The starting design was a 93-residue minibinder that laid its β-sheet against the target, a DUF4426 domain-containing protein from Gammaproteobacteria.

Target sequence: MASNKLLSLCTTLLFCIAVSTTTAFAEQKKSIPGYDVHYMAFSTSMLTPEIAKSYRIQRSKTRAVVTISMLDAETQAASAGLVRGEVRNAVGQLQTLDFQKVQEQEAIYYLATFRFVDEETLKFNIEMGPEKATKLHNIEFSQQLFIE

Starting binder: ELRLTQVTISGNGVELEFNDGERARFKSVAFSFRPARDPEDPDKEVYVLTLVLFDPRGPSYTVQLVVSPDEAEEVRAVFGDDHRLVIELSLDQ

Computed backbone of the complex, before any changes:
């Protein structure tokens, strides 16, 4: 079995993104006009203690984090934006995501934590766009989460 | 086709090397191991290692690798430590 089916990989080099090749990075993104929006969600207990402290996230077996970043589609430079969203479980229970902005050098991330139960598949509805946008774009994805 | 050929783990740093010689370096922010069974030898215990990697420029990535129990112990010893360890994990073997 080809291992690249289990990986999403994206090379950010302009000339090295041989887009004819499968990359693990491209599997967790959605395009909006002018930008690529990257997303992922995972249990906060998977965070290393140092990283959790720097993001002011308490590691917990019952909480997860979703991270969103928006990159300029042409330059792949990180872009500040407006982000809001919610996450729903299989029975329709909703949590509003309170995003905090993290900026480290050239990186810009938007993080929010939420509750989850082991093996739960959660559906995310995210709205994202540039800071001065008159409308935001909808991004939907699902993620199964596990207690680590 | 671009294919991952080597993963190097050192402290909280992870470097990926591809079959075209390109390299990408990430700050590893999370990892986990889930027990699994080798499909070709169901009595053989293996782990699925999941690495969550942040690129300083914004994108984040998930890498999943099948590792042995000994490799899992080596990875646990390296994370959060100043020791350097090169773990070569072939994704197409």
């Amino acid at each position: 079995m080809a291992s690249n089916k289990l990986l999403s990989l994206c090379t950010t080099l302009l000339f090295c993104i041989a887009v004819s090749t499968t990359t693990a990075f491209a599997e967790q993104k959605k395009s909006i006009p002018g930008y690529d929006v990257h997303y992922m969600a995972f249990s906060t207990s998977m965070l290393t203690p140092e990283i959790a402290k720097s993001y002011r996230i308490q590691r917990s077996k019952t909480r997860a984090v979703v991270t969103i970043s928006m990159l300029d589609a042409e330059t792949q430079a990180a872009s500040a934006g407006l982000v809001r969203g919610e996450v729903r479980n299989a029975v329709g229970q909703l949590q509003t995501l309170d995003f905090q902005k993290v900026q480290e050098q050239e990186a810009i991330y938007y993080l929010a934590t939420f509750r989850f139960v082991d093996e739960e598949t959660l559906k995310f509805n995210i709205e994202m766009g540039p800071e001065k946008a008159t409308k935001l774009h909808n991004i939907e994805f699902s993620q199964q989460l596990f207690i680590e | 086709e671009l294919r991952l050929t080597q993963v190097t783990i050192s402290g909280n740093g992870v470097e990926l090397e591809f079959n075209d010689g390109e390299r990408a370096r990430f700050k590893s922010v999370a990892f986990s191991f889930r027990p699994a069974r080798d499909p070709e030898d169901p009595d053989k215990e293996v782990y699925v290692l999941t690495l969550v990697l942040f690129d300083p420029r914004g994108p984040s990535y998930t890498v999943q690798l099948v590792v042995s129990p000994d490799e899992a112990e080596e990875v646990r010893a390296v994370f959060g430590d100043d020791h350097r360890l090169v773990i070569e994990l072939s994704l197409d073997q």

The binder's third strand made backbone hydrogen bonds from V29 and F31 to target T48 and M46. Binder A30, V52 and F54 covered a largely hydrophobic patch formed by target M40, F42, M46, Y55 and Y109. All structures here were computed, and every statement about binding reflects a prediction, not a measurement. Below, target residues are marked as such, and the rest are the binder's.

The first mutant, V29L/Y61F, was predicted to diminish binding. V29 had rested against target I51, and Y61 against target F25. The mutant could not be placed reliably, leaving it unclear whether the bulkier leucine or the missing hydroxyl mattered.

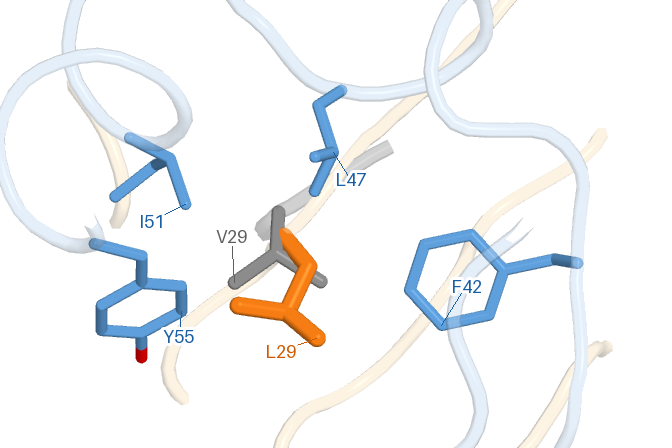
V29L beside target F42, L47, I51 and Y55, with the old side chain gray, the new one orange and target residues blue. Dashes in these pictures mark polar contacts in a single prediction; the discussion ignores those that don't recur across predictions.

Predicted binding was also weaker for E1D/R34L, whose placement was likewise uncertain. E1 had no steady partner, but R34 had lain against target F146 and formed a salt bridge with target E148. Leucine cannot supply that charge, a plausible cost.

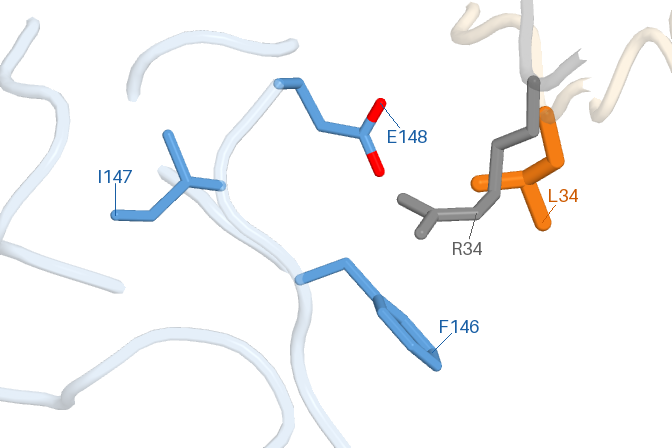
R34L laid onto the earlier pose, near target F146, I147 and E148.

F31W/F33M left predicted binding about the same. On the third strand, F31 had bonded to target M46 through its backbone, which tryptophan could also do, while F33 had only grazed target E148. No dependable pose emerged to confirm the new contacts, and the starting design was retained.

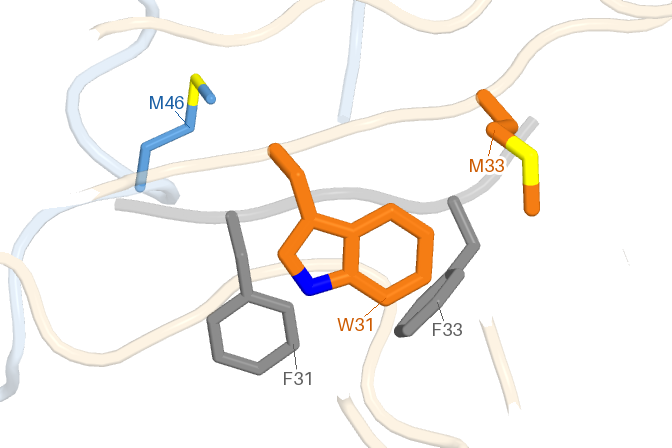
F31W and F33M with target M46.

With S28L/K44R/V66T, predicted binding was far stronger, and this mutant became the running best. V66, on the fifth strand, had lacked a steady contact. In a shifted pose, T66 sat against target T21 and paired backbones with target T22. L28 only brushed target T48 and I51, and position 44 stayed unengaged. Threonine suits β-strands and polar neighbors, making it a plausible contributor, though none of the replacements was tested alone.

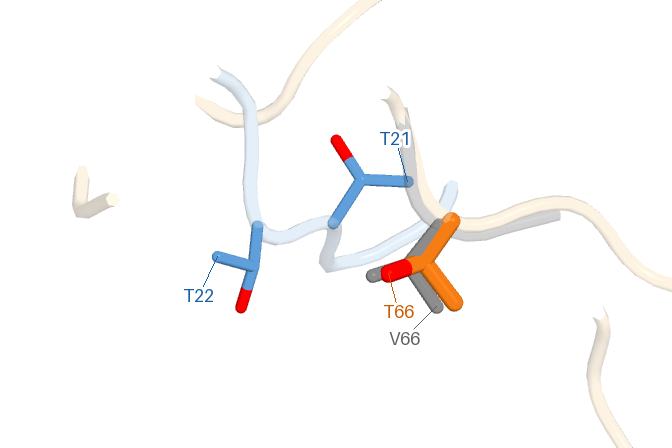
V66T near target T21 and T22, with the old binder laid onto the new pose.

Against that new running best, G58M/T62L/V63M weakened predicted binding. All lay on the fifth strand. As the pose moved, position 58 switched its backbone hydrogen bond from target S69 to target Y109. L62 still touched target M40 but lost its backbone pairing with target A26, while M63 stayed on target F25. Disturbed strand pairing may have been the price.

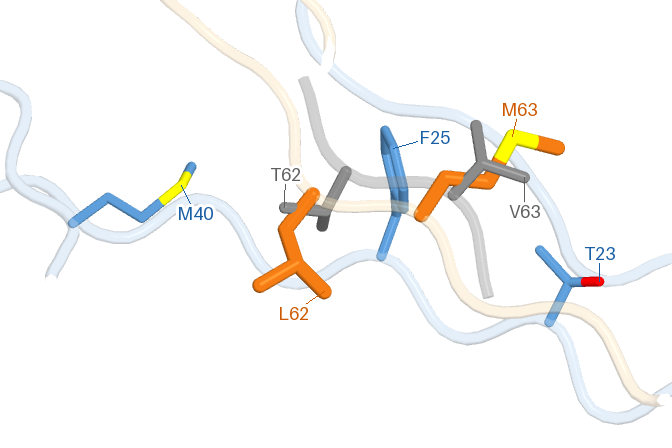
T62L and V63M with target T23, F25 and M40.

F18Q/L89W was predicted to diminish binding as well. On the second strand, glutamine gave up the aromatic contact between F18 and target F25. On the sixth, tryptophan merely skimmed target T23, where leucine had fitted closely. The binder shifted, and looser packing at either site could explain the decline.

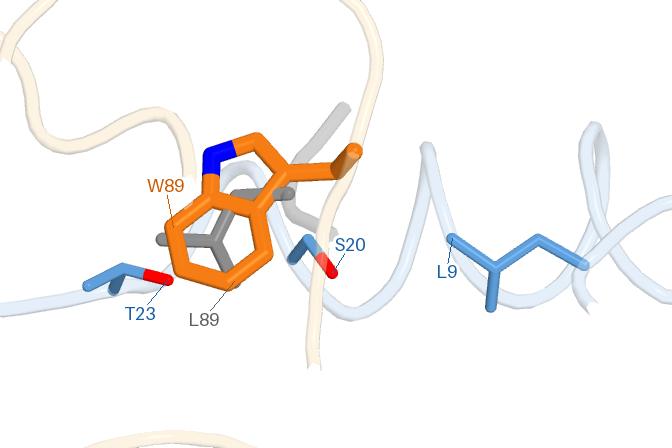
L89W with target L9, S20 and T23.

K27E/L65G/E71L also gave weaker predicted binding. K27, on the third strand, had leaned on target I51 and formed a salt bridge with target E104. Glutamate put like charges together there, probably turning attraction into repulsion. G65 lost light contacts with target T22 and T23, although L71, in the helix, settled against target I17.

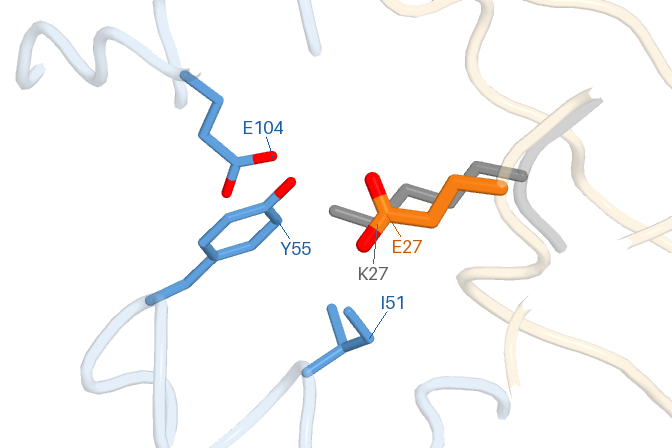
K27E near target I51, Y55 and E104.

Predicted binding was far weaker with S32E/V63I/T66H. E32 lost serine's hydrogen bond to target E148 and set one acid beside another. H66 lost threonine's close contact with target T21 and its backbone pairing with target T22, while I63 remained on target F25. Both the charge clash and the loosened strand were plausible causes.

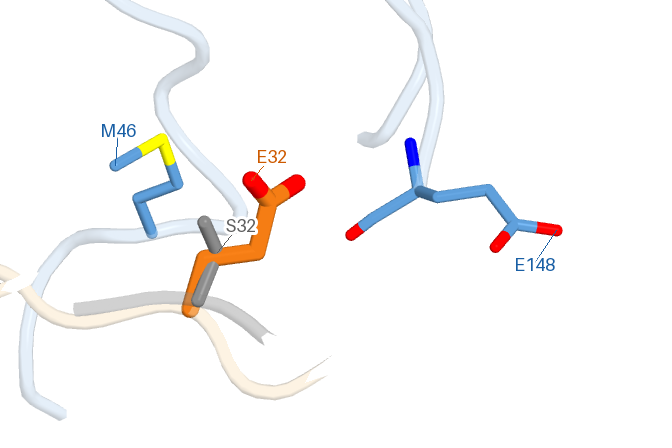
S32E beside target M46 and E148.

V29L/L65F/E74D was predicted to diminish binding sharply, despite added contacts: L29 reached target F42 and Y55, F65 pressed on target T23, and D74 met target F15. However, the pose shifted, F54 left target Y55 and T67, and D55 lost its backbone bond to target Y109. The larger side chain at 29 may have crowded its neighbors.

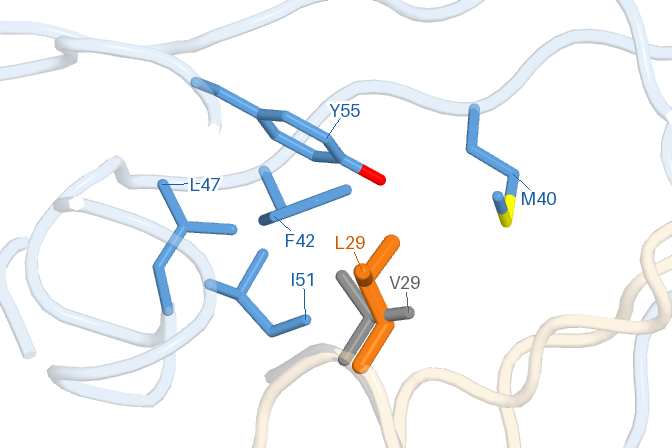
V29L among target M40, F42, L47, I51 and Y55.

The single replacement F54I was predicted to boost binding and was carried forward. On the fourth strand, phenylalanine had touched target Y55, T67 and Y109, and isoleucine kept only the last. Nearby, R57 gained contact with target L71 and hydrogen bonds to the backbones of target Q76 and I108. The smaller side chain may have let that loop settle, outweighing the contacts lost.

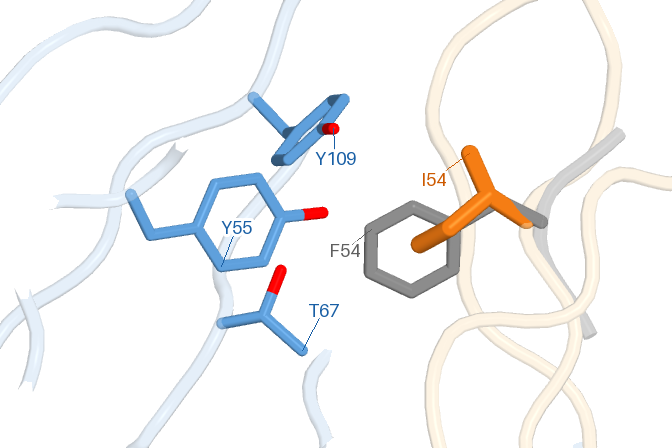
F54I with target Y55, T67 and Y109.

A30E/F33A/R84H made predicted binding far weaker and yielded no trustworthy pose. A30 had nestled among target F42, M46 and L47, hydrophobic surroundings that probably suit a charged glutamate poorly. R84 had touched target T12. F33 had no steady target partner, though removing its ring could have affected the binder's own fold.

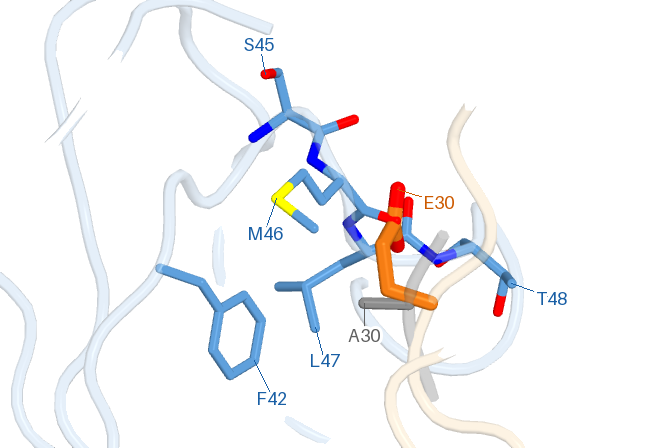
A30E laid onto the earlier pose, among target F42, M46 and L47.

Predicted binding was much weaker for A30V/E71Y/D92E too, again without a reliable placement. E71 had rested on target I17, and D92 had grazed target S20. Valine is hydrophobic, so if position 30 was responsible, the likely problem was too little room for a branched side chain.

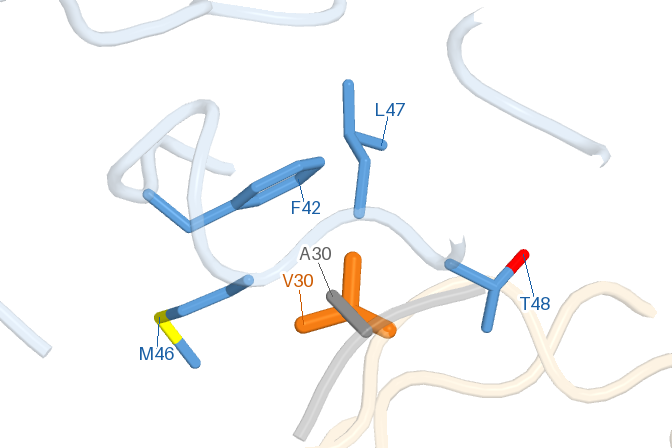
A30V beside target F42, M46, L47 and T48.

R57W/P59T made little difference to predicted binding and was not kept. In the loop, W57 preserved the backbone bond to target I108 but lost arginine's contacts with target L71 and Q76. T59 stayed against target H38, left target L71 and hydrogen-bonded to target S69, so gains and losses may have balanced.

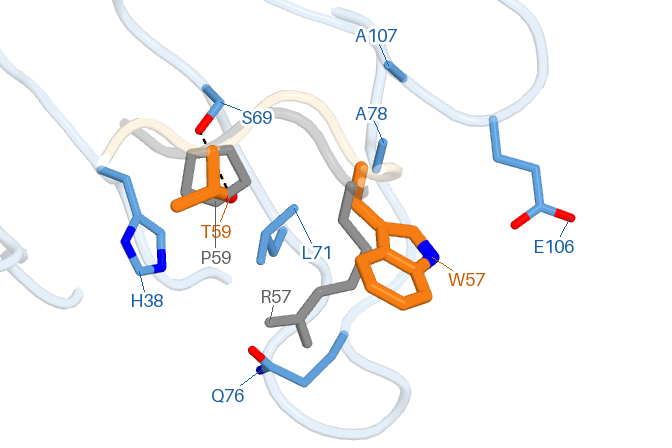
R57W and P59T near target H38, S69, L71 and Q76.

With E71Y/R84F/E88K, predicted binding was essentially unchanged, and the running best stood. Y71 exchanged contact with target I17 for a light touch on target C16, F84 left target T12, and K88 gained backbone pairing with target F15. That E71Y was tolerated here pointed toward A30V in the earlier decline, without isolating it.

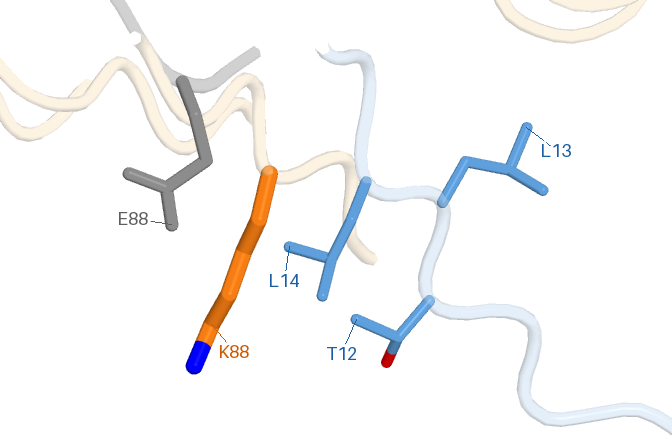
E88K with target T12, L13 and L14.

Nor did S32R/T62K appreciably move predicted binding, so it was set aside. R32 replaced serine's hydrogen bond to target E148 with a salt bridge, and K62 retained both the backbone pairing with target A26 and the contact with target M40. Each seemed to do its predecessor's job.

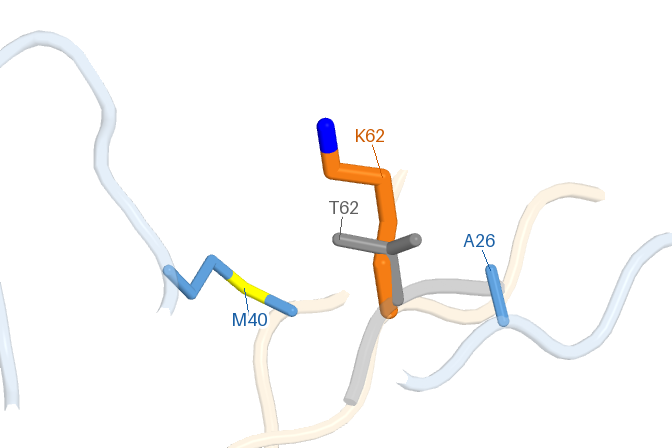
T62K beside target A26 and M40.

D55W/G58V/S90H was predicted to diminish binding greatly. W55 lost a faint contact with target A107, and H90 only brushed the target. V58 pressed against target H38, S69 and L71, whereas glycine had made only light contacts. Neighboring P56 and R57 lost their backbone bonds to target A107 and I108, suggesting that this turn benefited from glycine's small size or flexibility.

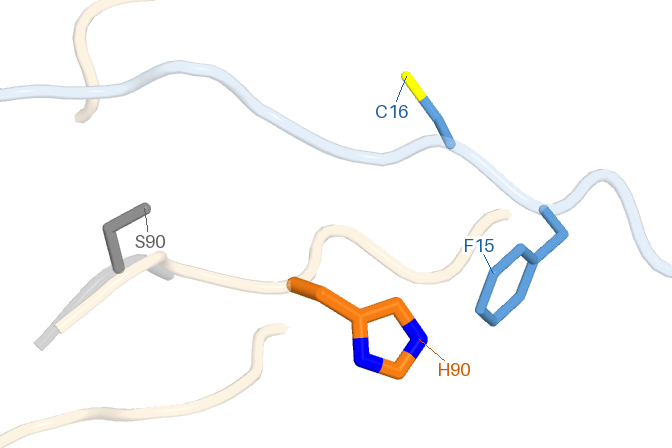
S90H with target F15 and C16.

Predicted binding was stronger with F31Y/V52I, which became the running best. Y31 kept phenylalanine's contacts with target M46 and T48. On the fourth strand, V52 had touched target F42, and the longer isoleucine also reached target M40 and M46. Fuller coverage of that hydrophobic patch was a plausible reason, although the replacements were not separated and contacts elsewhere changed too.

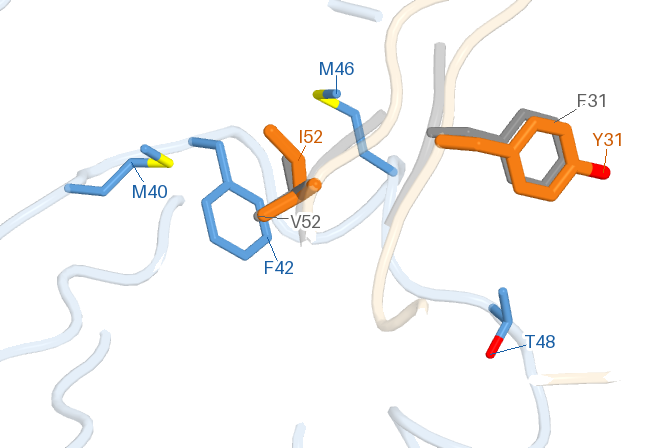
V52I and F31Y with target M40, F42, M46 and T48.

K27F/V29R/A77R led to far weaker predicted binding. F27 forfeited the salt bridge to target E104, and R77, in the helix, lost alanine's contact with target F15. In a shifted pose, R29 left target I51 and hydrogen-bonded to target Y55 and T67, but lodging a large charged residue beside target F42 and L47 may have been costly.

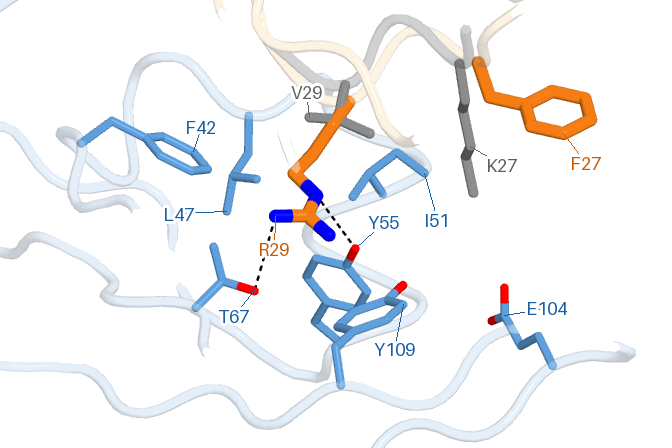
V29R and K27F near target F42, L47, I51, Y55, T67 and E104.

The best design overall was S28L/F31Y/K44R/V52I/F54I/V66T, with a confidently modelled interface and far stronger predicted binding than the start.

Final binder: ELRLTQVTISGNGVELEFNDGERARFKLVAYSFRPARDPEDPDREVYVLTLILIDPRGPSYTVQLTVSPDEAEEVRAVFGDDHRLVIELSLDQ

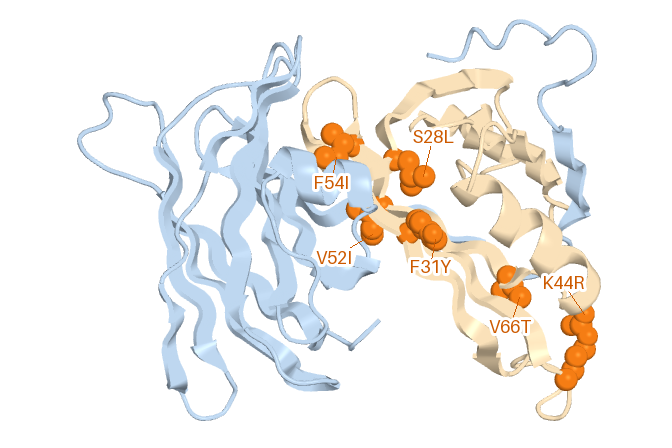
The whole final complex, with the target pale blue, the binder pale orange and side chains that differ from the start as orange spheres.

For this target, the predictions favor a binder that pairs backbones along its strands: positions 29 and 31 with target T48 and M46, positions 62, 64 and 66 with target A26, A24 and T22, and the stretch from 84 to 90 with target L13 to V19. They favor compact hydrophobic side chains at the center, with valine at 29, alanine at 30 and isoleucine at 52 facing target M40, F42, M46, L47 and I51. Isoleucine at 54, against target Y109, was the only replacement tested alone, so the other preferences are inferences.

Around that center, the predictions favor threonine at 66, glycine at 58, an aromatic ring at 18 for target F25, positive charges at 27 and 34 for target E104 and E148, and serine or arginine at 32. They argue against extra bulk at 29, 30 or 58, acids at 27 or 32, and replacements that gain side-chain contact while pulling paired backbones apart.